# Improving a Nanobody Against an ESAT-6-like Protein, One Variant at a Time

The target is an ESAT-6-like protein from Bifidobacterium.

Target sequence: MADRISAEAGALRKGQQAVAEARQGIENEIRRVRGEIEQMRAYWSGDAANAYTQMVNAWDEKTTSINNQLNNLEQQLSQTEKEQERNEQEHEQNVSKIASMLS

Starting nanobody, numbered sequentially along the chain: QVQLQESGGGLVQAGGSLRLSCAASGSIRSIDPMGWYRQAPGKQREFVAISFLGLTNEAGSVKGRFTISRDNAKNTVYLQMNSLEPEDTAVYYCNVVSQRQQYWGQGTQVTVSA

Predicted structure:
């Protein structure tokens, strides 16, 4: 029981770390792409510049939505990890109380 | 260096349709914008459509009638032109911006008869 709970907590922690690393990687890639988008702005004028700006705005909205979804997932995993840690602490306290009673 | 080859132009009656293709040689990434411009006799070159990063935008004058699409695996961009009008008569040019350089094709003639 305790070994399986500890293994599950370890698996949740690894999952949380993987999500955080994926989010950071996505943020880095979005920043890189946004920099290239700005460097290419000089090639557009008039209607082309307006079209380019509209497309960049759509890109920004999509990337913001992705970041929000990943942030929400990361928060959900963090809450689940805290619940596992609380349960483990209560289990250890109960075992200690029982051991004291039997001594 | 990037080279662009347009095709698909020709003579069509008003209300008809044409599909233009533009094949690019060289290394083109999805972030590299590809698009279409046109130039009617005596007029300045006019923006028609652009595609990059899986996104597209068509000029207001052709929106709803023209649709740009892109096949990154083939380094090819397309322009589907529907409900053609005589005012769409022009030389259509393919364009790409790659590695801070702008490249143009030789153009393909589209003529819409009344």
């Amino acid at each position: 029981m305790a070994d399986r709970i500890s293994a599950e907590a370890g698996a949740l922690r690894k999952g949380q770390q993987a999500v955080a690393e994926a989010r950071q990687g996505i943020e880095n890639e979005i920043r890189r792409v946004r920099g290239e988008i700005e460097q290419m702005r000089a090639y557009w004028s008039g209607d082309a510049a307006n079209a380019y700006t509209q497309m960049v705005n759509a890109w920004d909205e999509k990337t913001t939505s992705i970041n929000n979804q990943l942030n929400n997932l990361e928060q959900q995993l963090s809450q689940t990890e805290k619940e596992q840690e609380r349960n483990e602490q209560e289990h250890e306290q109960n075992v200690s109380k029982i051991a004291s009673m039997l001594s | 260096q990037v080279q662009l080859q347009e095709s698909g132009g020709g003579l069509v009656q008003a209300g008809g349709s044409l599909r233009l293709s533009c094949a690019a040689s060289g290394s083109i990434r999805s972030i590299d914008p590809m698009g279409w411009y046109r130039q009617a006799p005596g007029k300045q070159r006019e923006f028609v459509a652009i595609s990059f990063l899986g996104l597209t935008n068509e000029a207001g004058s052709v929106k709803g009638r023209f649709t740009i699409s892109r096949d990154n695996a083939k380094n090819t961009v397309y322009l589907q032109m529907n409900s053609l009008e005589p005012e769409d008569t022009a030389v259509y040019y393919c364009n790409v911006v790659s590695q801070r350089q702008q490249y143009w094709g030789q153009g393909t003639q589209v003529t819409v008869s009344a």

Every structure and every outcome described here is a computational prediction; none was measured in an assay.

## 1. Positions 33, 52 and 55

This variant changes three binder residues: proline 33 to alanine, phenylalanine 52 to leucine, and leucine 55 to phenylalanine. It strongly underperforms the running best, here the starting design, in silico, so none of the edits is kept.

In the starting design, Pro33, in the first binding loop (CDR1), rests against the target's Met40 and Trp44. Phe52 and Leu55 belong to the second loop (CDR2): Phe52 touches target Ile37, Tyr52 and Met55, while Leu55 touches Met55 and Trp59. The model cannot place the variant dependably, so there are no new contacts to compare and no way to tell which edit does the harm.

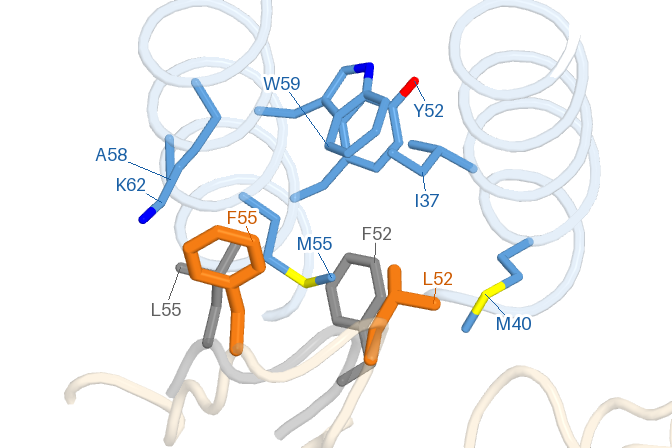
Close-up of phenylalanine 52 to leucine and leucine 55 to phenylalanine, with the old side chains in gray, the new ones in orange and target residues, including Ile37, Tyr52, Met55 and Trp59, in blue. Only one of the repeated predictions is pictured each time, with dashes for its possible hydrogen bonds; only those that persist from model to model count as bonds in the text.

## 2. Positions 52 and 55 again

Two CDR2 edits come together: phenylalanine 52 to tryptophan and leucine 55 to valine. The predicted effect is strongly negative, and the running best is unchanged.

The same hydrophobic stretch of the target is involved, with Phe52 on Ile37, Tyr52 and Met55, and Leu55 on Met55 and Trp59. Once more the variant has no reliable predicted placement. Valine is shorter than leucine and may reach Met55 and Trp59 less well, but the enlarged residue 52 could equally be responsible.

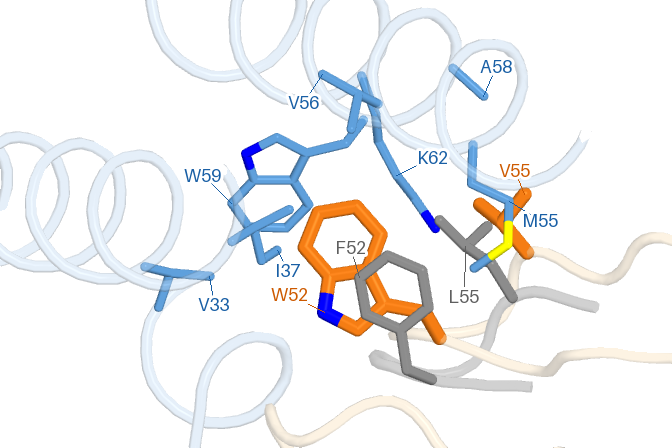
Close-up of phenylalanine 52 to tryptophan and leucine 55 to valine, with target residues including Ile37, Met55, Val56 and Trp59.

## 3. Positions 56, 95 and 102

Here the edits are threonine 56 to methionine in CDR2, and asparagine 95 to methionine and glutamine 102 to tryptophan in the third loop (CDR3). The variant is far less likely to bind, by the model, and all three edits are dropped.

Before the change, Thr56 only grazes the target's Met55 and Asn95 only grazes Trp44, while Gln102 lies against Tyr43. The model settles on no trustworthy arrangement afterwards. All three replacements are larger and more hydrophobic, yet the contacts do not show which of them, if any, is to blame.

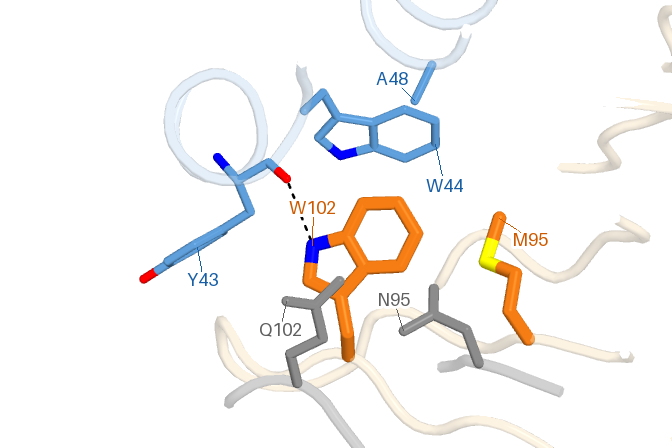
Close-up of glutamine 102 to tryptophan and asparagine 95 to methionine, with target residues Tyr43, Trp44 and Ala48.

## 4. Positions 32 and 102

This variant combines aspartate 32 to asparagine in CDR1 with glutamine 102 to lysine in CDR3. It outperforms the running best in silico, and both edits are kept.

Residue 32 has no lasting contact with the target before or after. Residue 102 changes more. Gln102 lies against the target's Tyr43, whereas the Lys102 side chain hydrogen-bonds to the backbone of Tyr43 and rests on Trp44. The gain comes despite a loss elsewhere, as binder Arg29 gives up its salt bridge with target Glu36. Lysine's new hydrogen bond is a plausible contributor, though the two edits were not separated.

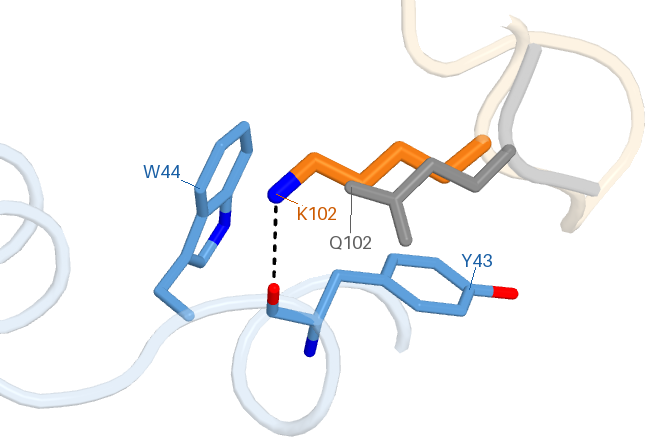
Close-up of glutamine 102 to lysine, with target residues Tyr43 and Trp44.

## 5. Positions 53, 100 and 102

The edits are leucine 53 to arginine in CDR2, and arginine 100 to isoleucine and lysine 102 to tryptophan in CDR3. Together they are predicted to destabilize the complex severely, and the running best stands.

In that design, Leu53 touches target Val33, Ile37 and Trp59. Arg100 hydrogen-bonds to Gln39 and, through its own backbone, to Tyr43. Lys102 holds the Tyr43 backbone and covers Trp44. The variant's pose is too uncertain to show what replaces these contacts. One possible cost is the charge placed at position 53, beside mostly hydrophobic target residues.

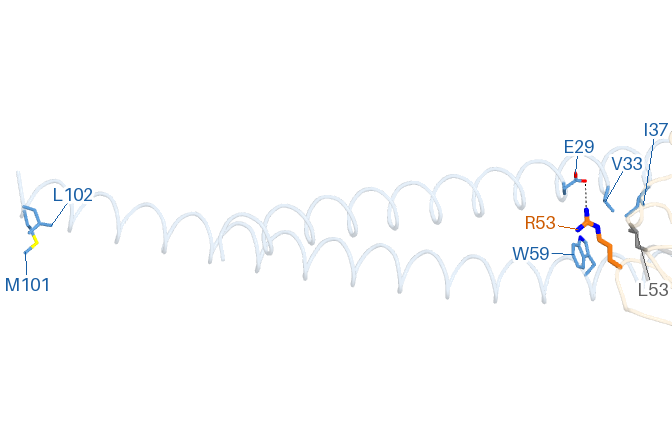
Close-up of leucine 53 to arginine, with target residues including Val33, Ile37, Trp59 and Leu102.

## 6. Positions 33 and 52

Proline 33 becomes valine and phenylalanine 52 becomes leucine. The predicted effect is neutral, roughly level with the running best, so the edits are not adopted.

Val33 keeps the contacts of Pro33 with the target's Met40 and Trp44 and adds Tyr52. Leu52 keeps Ile37 and Met55 but loses the Met40 and Tyr52 contacts that phenylalanine made. Nearby, the binder's Leu53 also loses Ile37. A plausible reading is that these gains and losses, all among hydrophobic or aromatic groups, roughly cancel.

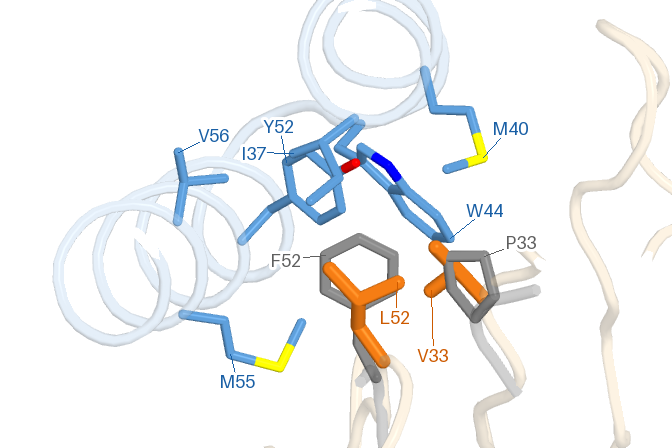
Close-up of phenylalanine 52 to leucine and proline 33 to valine, with target residues including Ile37, Met40, Trp44 and Tyr52.

## 7. Positions 53 and 55

In CDR2, leucine 53 becomes alanine and leucine 55 becomes methionine. This variant is more likely to bind, by the model, and both edits enter the running best.

Leu53 touches target Val33, Ile37 and Trp59, while the much smaller Ala53 makes only light contact with Trp59. Met55 keeps everything Leu55 touched: Met55, Ala58 and Trp59 of the target. Elsewhere, Arg29 regains its salt bridge with Glu36, Pro33 reaches Tyr52 and Phe52 reaches Val56, though Ile31 loses Glu36 and Asn57 loses Met55. The restored pairing of opposite charges may help offset the contact given up at position 53.

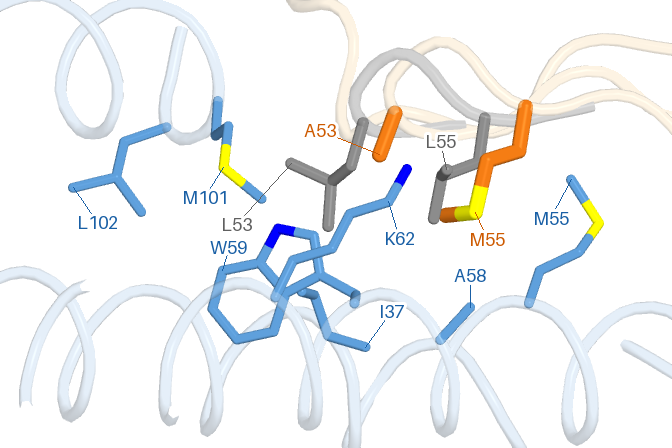
Close-up of leucine 55 to methionine and leucine 53 to alanine, with target residues including Ile37, Met55, Ala58 and Trp59.

## 8. Positions 51 and 53

Serine 51 becomes threonine, and alanine 53 returns to leucine, both in CDR2. The variant underperforms the running best in silico, and neither edit is kept.

Residue 51 makes only slight contact with the target's Met55 either way. Leu53 does lie more fully against Trp59 than Ala53 did, and Ile31, Phe52 and Asn57 regain Glu36, Met40 and Met55 respectively. Against that, Arg29 loses its salt bridge with Glu36, Pro33 loses Tyr52 and Phe52 loses Val56. More hydrophobic contact at position 53 evidently need not improve the prediction, perhaps because it comes at the expense of contacts nearby.

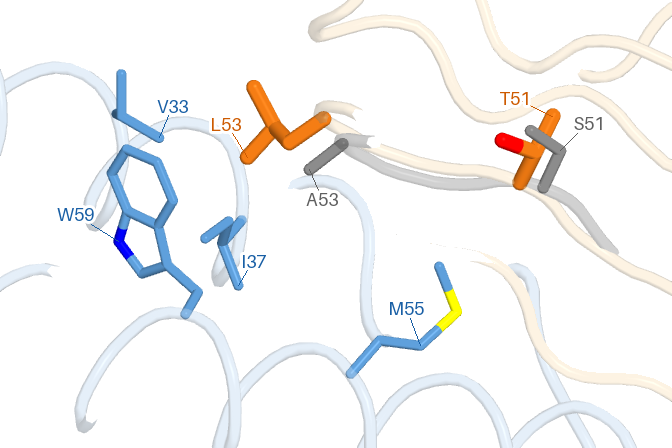
Close-up of alanine 53 to leucine and serine 51 to threonine, with target residues Val33, Ile37, Met55 and Trp59.

## 9. Positions 51, 97 and 102

The edits are serine 51 to asparagine in CDR2, and valine 97 to glutamine and lysine 102 to tyrosine in CDR3. Their combined predicted effect is strongly negative, and the running best remains in place.

Asn51 touches Met55 as lightly as serine did. Gln97 stays against target Met40, Tyr43 and Trp44, and its side chain adds hydrogen bonds to the Met40 backbone and to Trp44. Tyr102 still covers Tyr43 and Trp44 but loses lysine's hydrogen bond to the Tyr43 backbone. That loss may matter, but the contacts listed do not account for so large a drop.

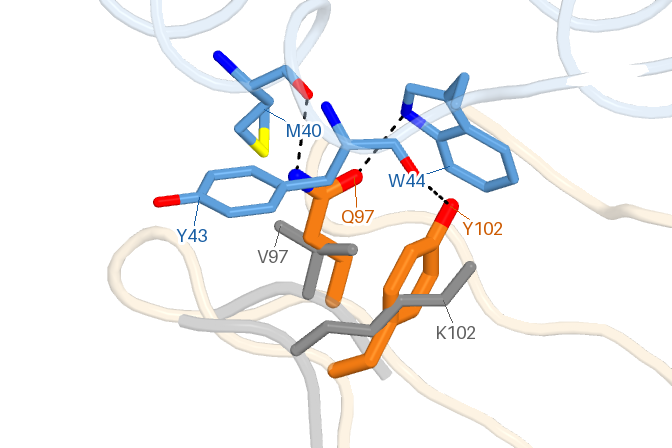
Close-up of valine 97 to glutamine and lysine 102 to tyrosine, with target residues Met40, Tyr43 and Trp44.

## 10. Positions 50, 57 and 97

This variant carries isoleucine 50 to tyrosine and asparagine 57 to proline in CDR2, with valine 97 to arginine in CDR3. It is far less likely to bind, by the model, and is set aside.

In the running best, Ile50 sits against the target's Trp44 and Met55, Asn57 against Ala51, and Val97 against Met40, Tyr43 and Trp44. No dependable complex is predicted for the variant. Arginine's charge looks ill suited to the hydrophobic and aromatic surroundings of position 97, but the other two edits may be as much at fault.

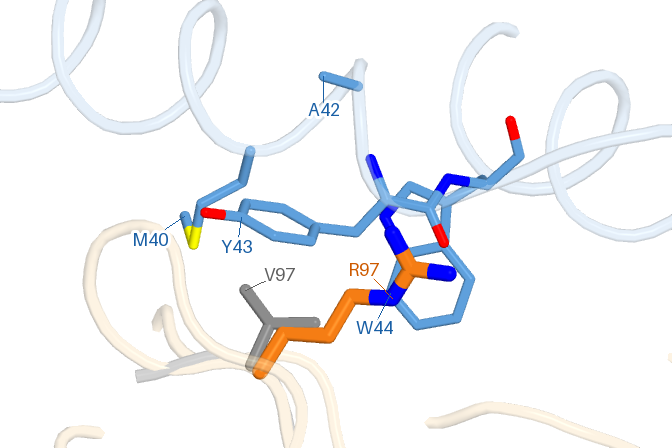
Close-up of valine 97 to arginine, with the variant laid onto the earlier design's pose and target residues Met40, Ala42, Tyr43 and Trp44.

## 11. Positions 51, 52 and 55

Three CDR2 edits arrive together: serine 51 to threonine, phenylalanine 52 to methionine, and methionine 55 back to leucine. They are predicted to stabilize the complex relative to the running best, and all three are kept.

Thr51 still makes only a slight contact with target Met55. Met52 keeps Ile37 and Met55 but gives up Tyr52 and Val56. Leu55 holds Met55, Ala58 and Trp59 and adds Lys62. Around them, Ile31 gains Glu36 and Met40, and Ile50 gains Tyr52, while Arg100 loses its hydrogen bond to Gln39. The wider hydrophobic contact of neighboring residues may explain the gain, but no single edit can claim it.

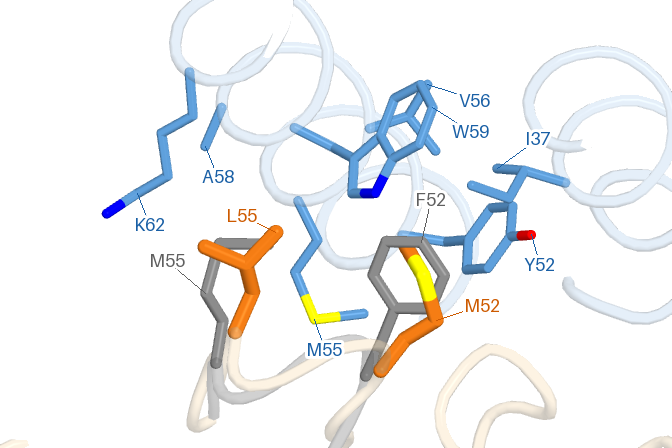
Close-up of phenylalanine 52 to methionine and methionine 55 to leucine, with target residues including Ile37, Tyr52, Met55, Trp59 and Lys62.

## 12. Positions 31 and 95

Isoleucine 31 in CDR1 becomes histidine, and asparagine 95 in CDR3 becomes isoleucine. The predicted effect is close to nil, so the running best is retained.

His31 stays near the target's Val33 and Glu36, hydrogen-bonds to Glu36, and exchanges Met40 for Ile37. Ile95 lies against Trp44 just as Asn95 did. Binder Arg29 switches its salt bridge from Glu36 to the target's Glu29, Met52 gains Tyr52, and Ile50 loses it. The new polar contact probably does no more than balance the hydrophobic contact lost.

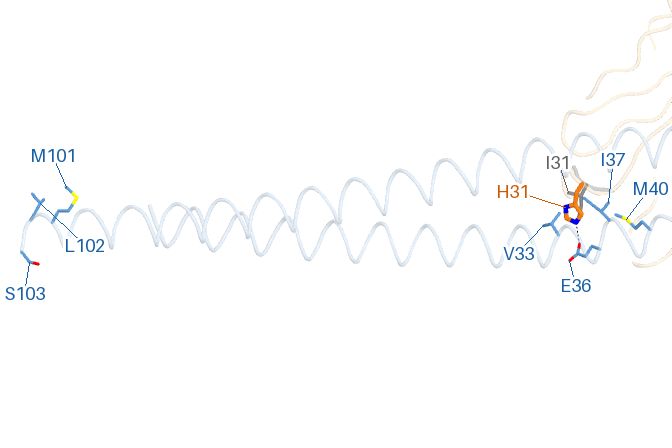
Close-up of isoleucine 31 to histidine, with target residues including Val33, Glu36, Ile37 and Met40.

## 13. Positions 29 and 33

Both edits are in CDR1: arginine 29 to lysine and proline 33 to aspartate. The variant underperforms by a wide margin in silico, and the running best does not change.

Arg29 forms a salt bridge with target Glu36 even though the similarly charged Arg32 is close by; Lys29 has no lasting contact at all. Pro33 covers Met40, Trp44 and Tyr52, whereas Asp33 keeps only Tyr52, to which it also hydrogen-bonds. Ile31 loses Val33 and Met40 as well. New contacts from binder Tyr37 to Trp44, and from Asn57 to Met55 and the Ala51 backbone, do not compensate. A charged residue facing Met40 and Trp44 is a likely part of the problem, alongside the lost salt bridge.

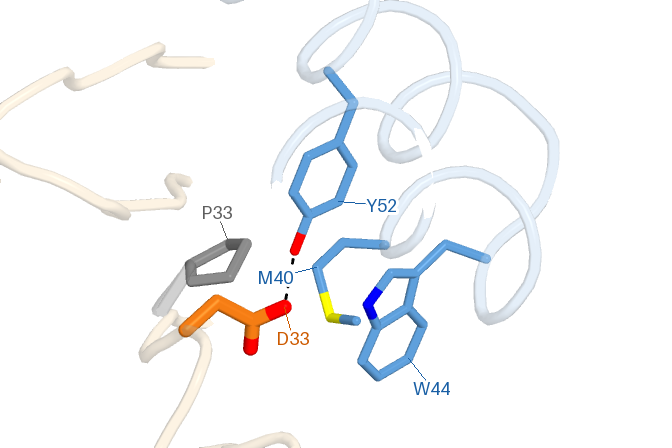
Close-up of proline 33 to aspartate, with target residues Met40, Trp44 and Tyr52.

## 14. Positions 53 and 55

In CDR2, alanine 53 becomes lysine and leucine 55 becomes tryptophan. The two are together predicted to destabilize the complex strongly, and neither is adopted.

Lys53 gains a good deal on paper. Where Ala53 just grazes Trp59, the lysine side chain hydrogen-bonds to the backbone of the target's Ser100, Met101 and Ser103 and lies against Met101 and Leu102. Trp55 keeps Met55, Ala58 and Trp59 but loses Lys62. Ile31 and Met52 also gain Ile37 and Tyr52. The contacts do not explain the poor result; tryptophan's bulk may be a strain that they fail to reveal.

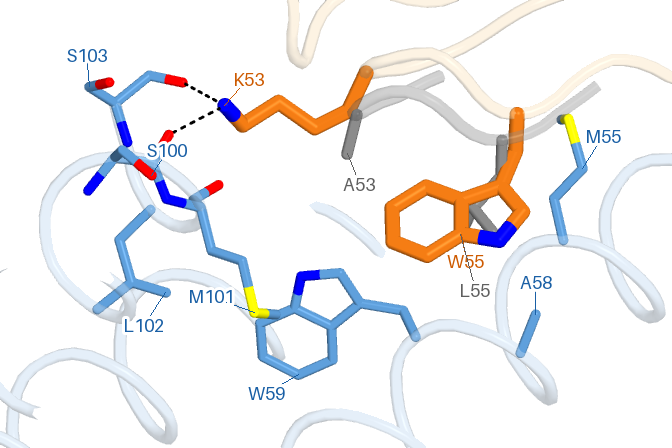
Close-up of leucine 55 to tryptophan and alanine 53 to lysine, with target residues including Met55, Trp59, Ser100, Met101 and Ser103.

## 15. Positions 57 and 102

Asparagine 57 in CDR2 becomes tyrosine, and lysine 102 in CDR3 becomes glutamate. This variant is less likely to bind than the running best, by the model, and is not kept.

Asn57 touches target Ala51 and hydrogen-bonds to Gln54. Tyr57 touches Ala51, Gln54 and Met55 but loses the hydrogen bond. Glu102 lies against Tyr43, without lysine's hydrogen bond to that residue's backbone or its contact with Trp44. Met52 gains Tyr52, while Ile50 loses Tyr52 and Asn95 loses Trp44. Losing polar contacts at both edited positions plausibly outweighs the larger surface of tyrosine.

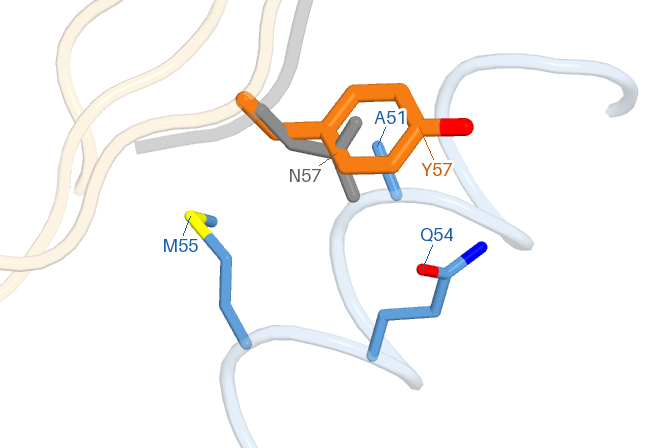
Close-up of asparagine 57 to tyrosine, with target residues Ala51, Gln54 and Met55.

## 16. Positions 32 and 50

Asparagine 32 in CDR1 and isoleucine 50 in CDR2 both become valine. The predicted effect is negative, and the running best is left as it was.

Asn32 only brushes the target's Met40, and Val32 has no lasting contact. Val50 keeps Trp44 and Met55 but loses Tyr52, as might be expected of a smaller side chain. Ile31 also loses Met40 and Asn95 loses Trp44, while Met52 gains Tyr52.

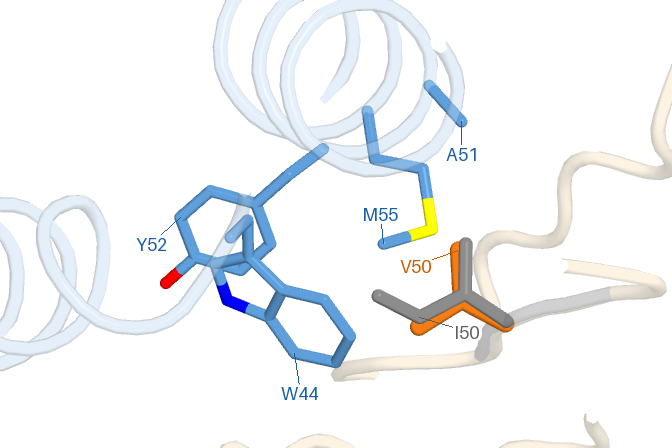
Close-up of isoleucine 50 to valine, with target residues Trp44, Ala51, Tyr52 and Met55.

## The best design

The best design is the variant from trial 11. It differs from the start by Asn32, Thr51, Met52, Ala53 and Lys102, and its predicted improvement over the start is large.

Best nanobody sequence: QVQLQESGGGLVQAGGSLRLSCAASGSIRSINPMGWYRQAPGKQREFVAITMAGLTNEAGSVKGRFTISRDNAKNTVYLQMNSLEPEDTAVYYCNVVSQRQKYWGQGTQVTVSA

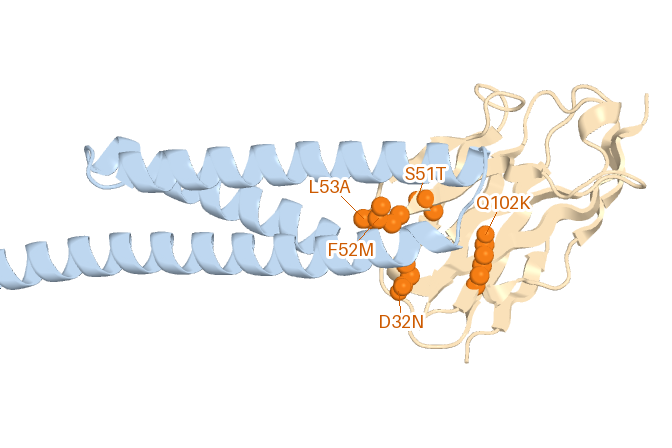
The whole final complex, with the target in pale blue, the binder in pale orange and the side chains that differ from the start shown as orange spheres.

## What this target wants from a binder

The predictions favor a hydrophobic center with a few well-placed polar contacts around it.

At position 33, a compact nonpolar residue suits target Met40 and Trp44: proline is retained, valine comes out level in company with another edit, and aspartate appears only in a poor pair. Isoleucine at 50 covers Trp44, Tyr52 and Met55. Valine at 97 meets Met40, Tyr43 and Trp44, and both polar replacements there occur in variants that fare far worse.

At 52 and 55, the predictions favor flexible, medium-sized hydrophobic residues: methionine at 52, and leucine or methionine at 55. Tryptophan at either position, and phenylalanine or valine at 55, appear only in failing combinations. At 53, small alanine does better than leucine in the combinations tried, and arginine and lysine are best avoided.

Among polar positions, lysine at 102 stands out for its hydrogen bond to the Tyr43 backbone; tryptophan, tyrosine and glutamate all accompany losses. Arginine at 29 can pair with Glu36, and asparagine at 57 with Gln54.

Since most edits were tried together, these are preferences rather than proven single effects. New contacts alone are also a poor guide: several variants gain them and are still predicted to bind less well.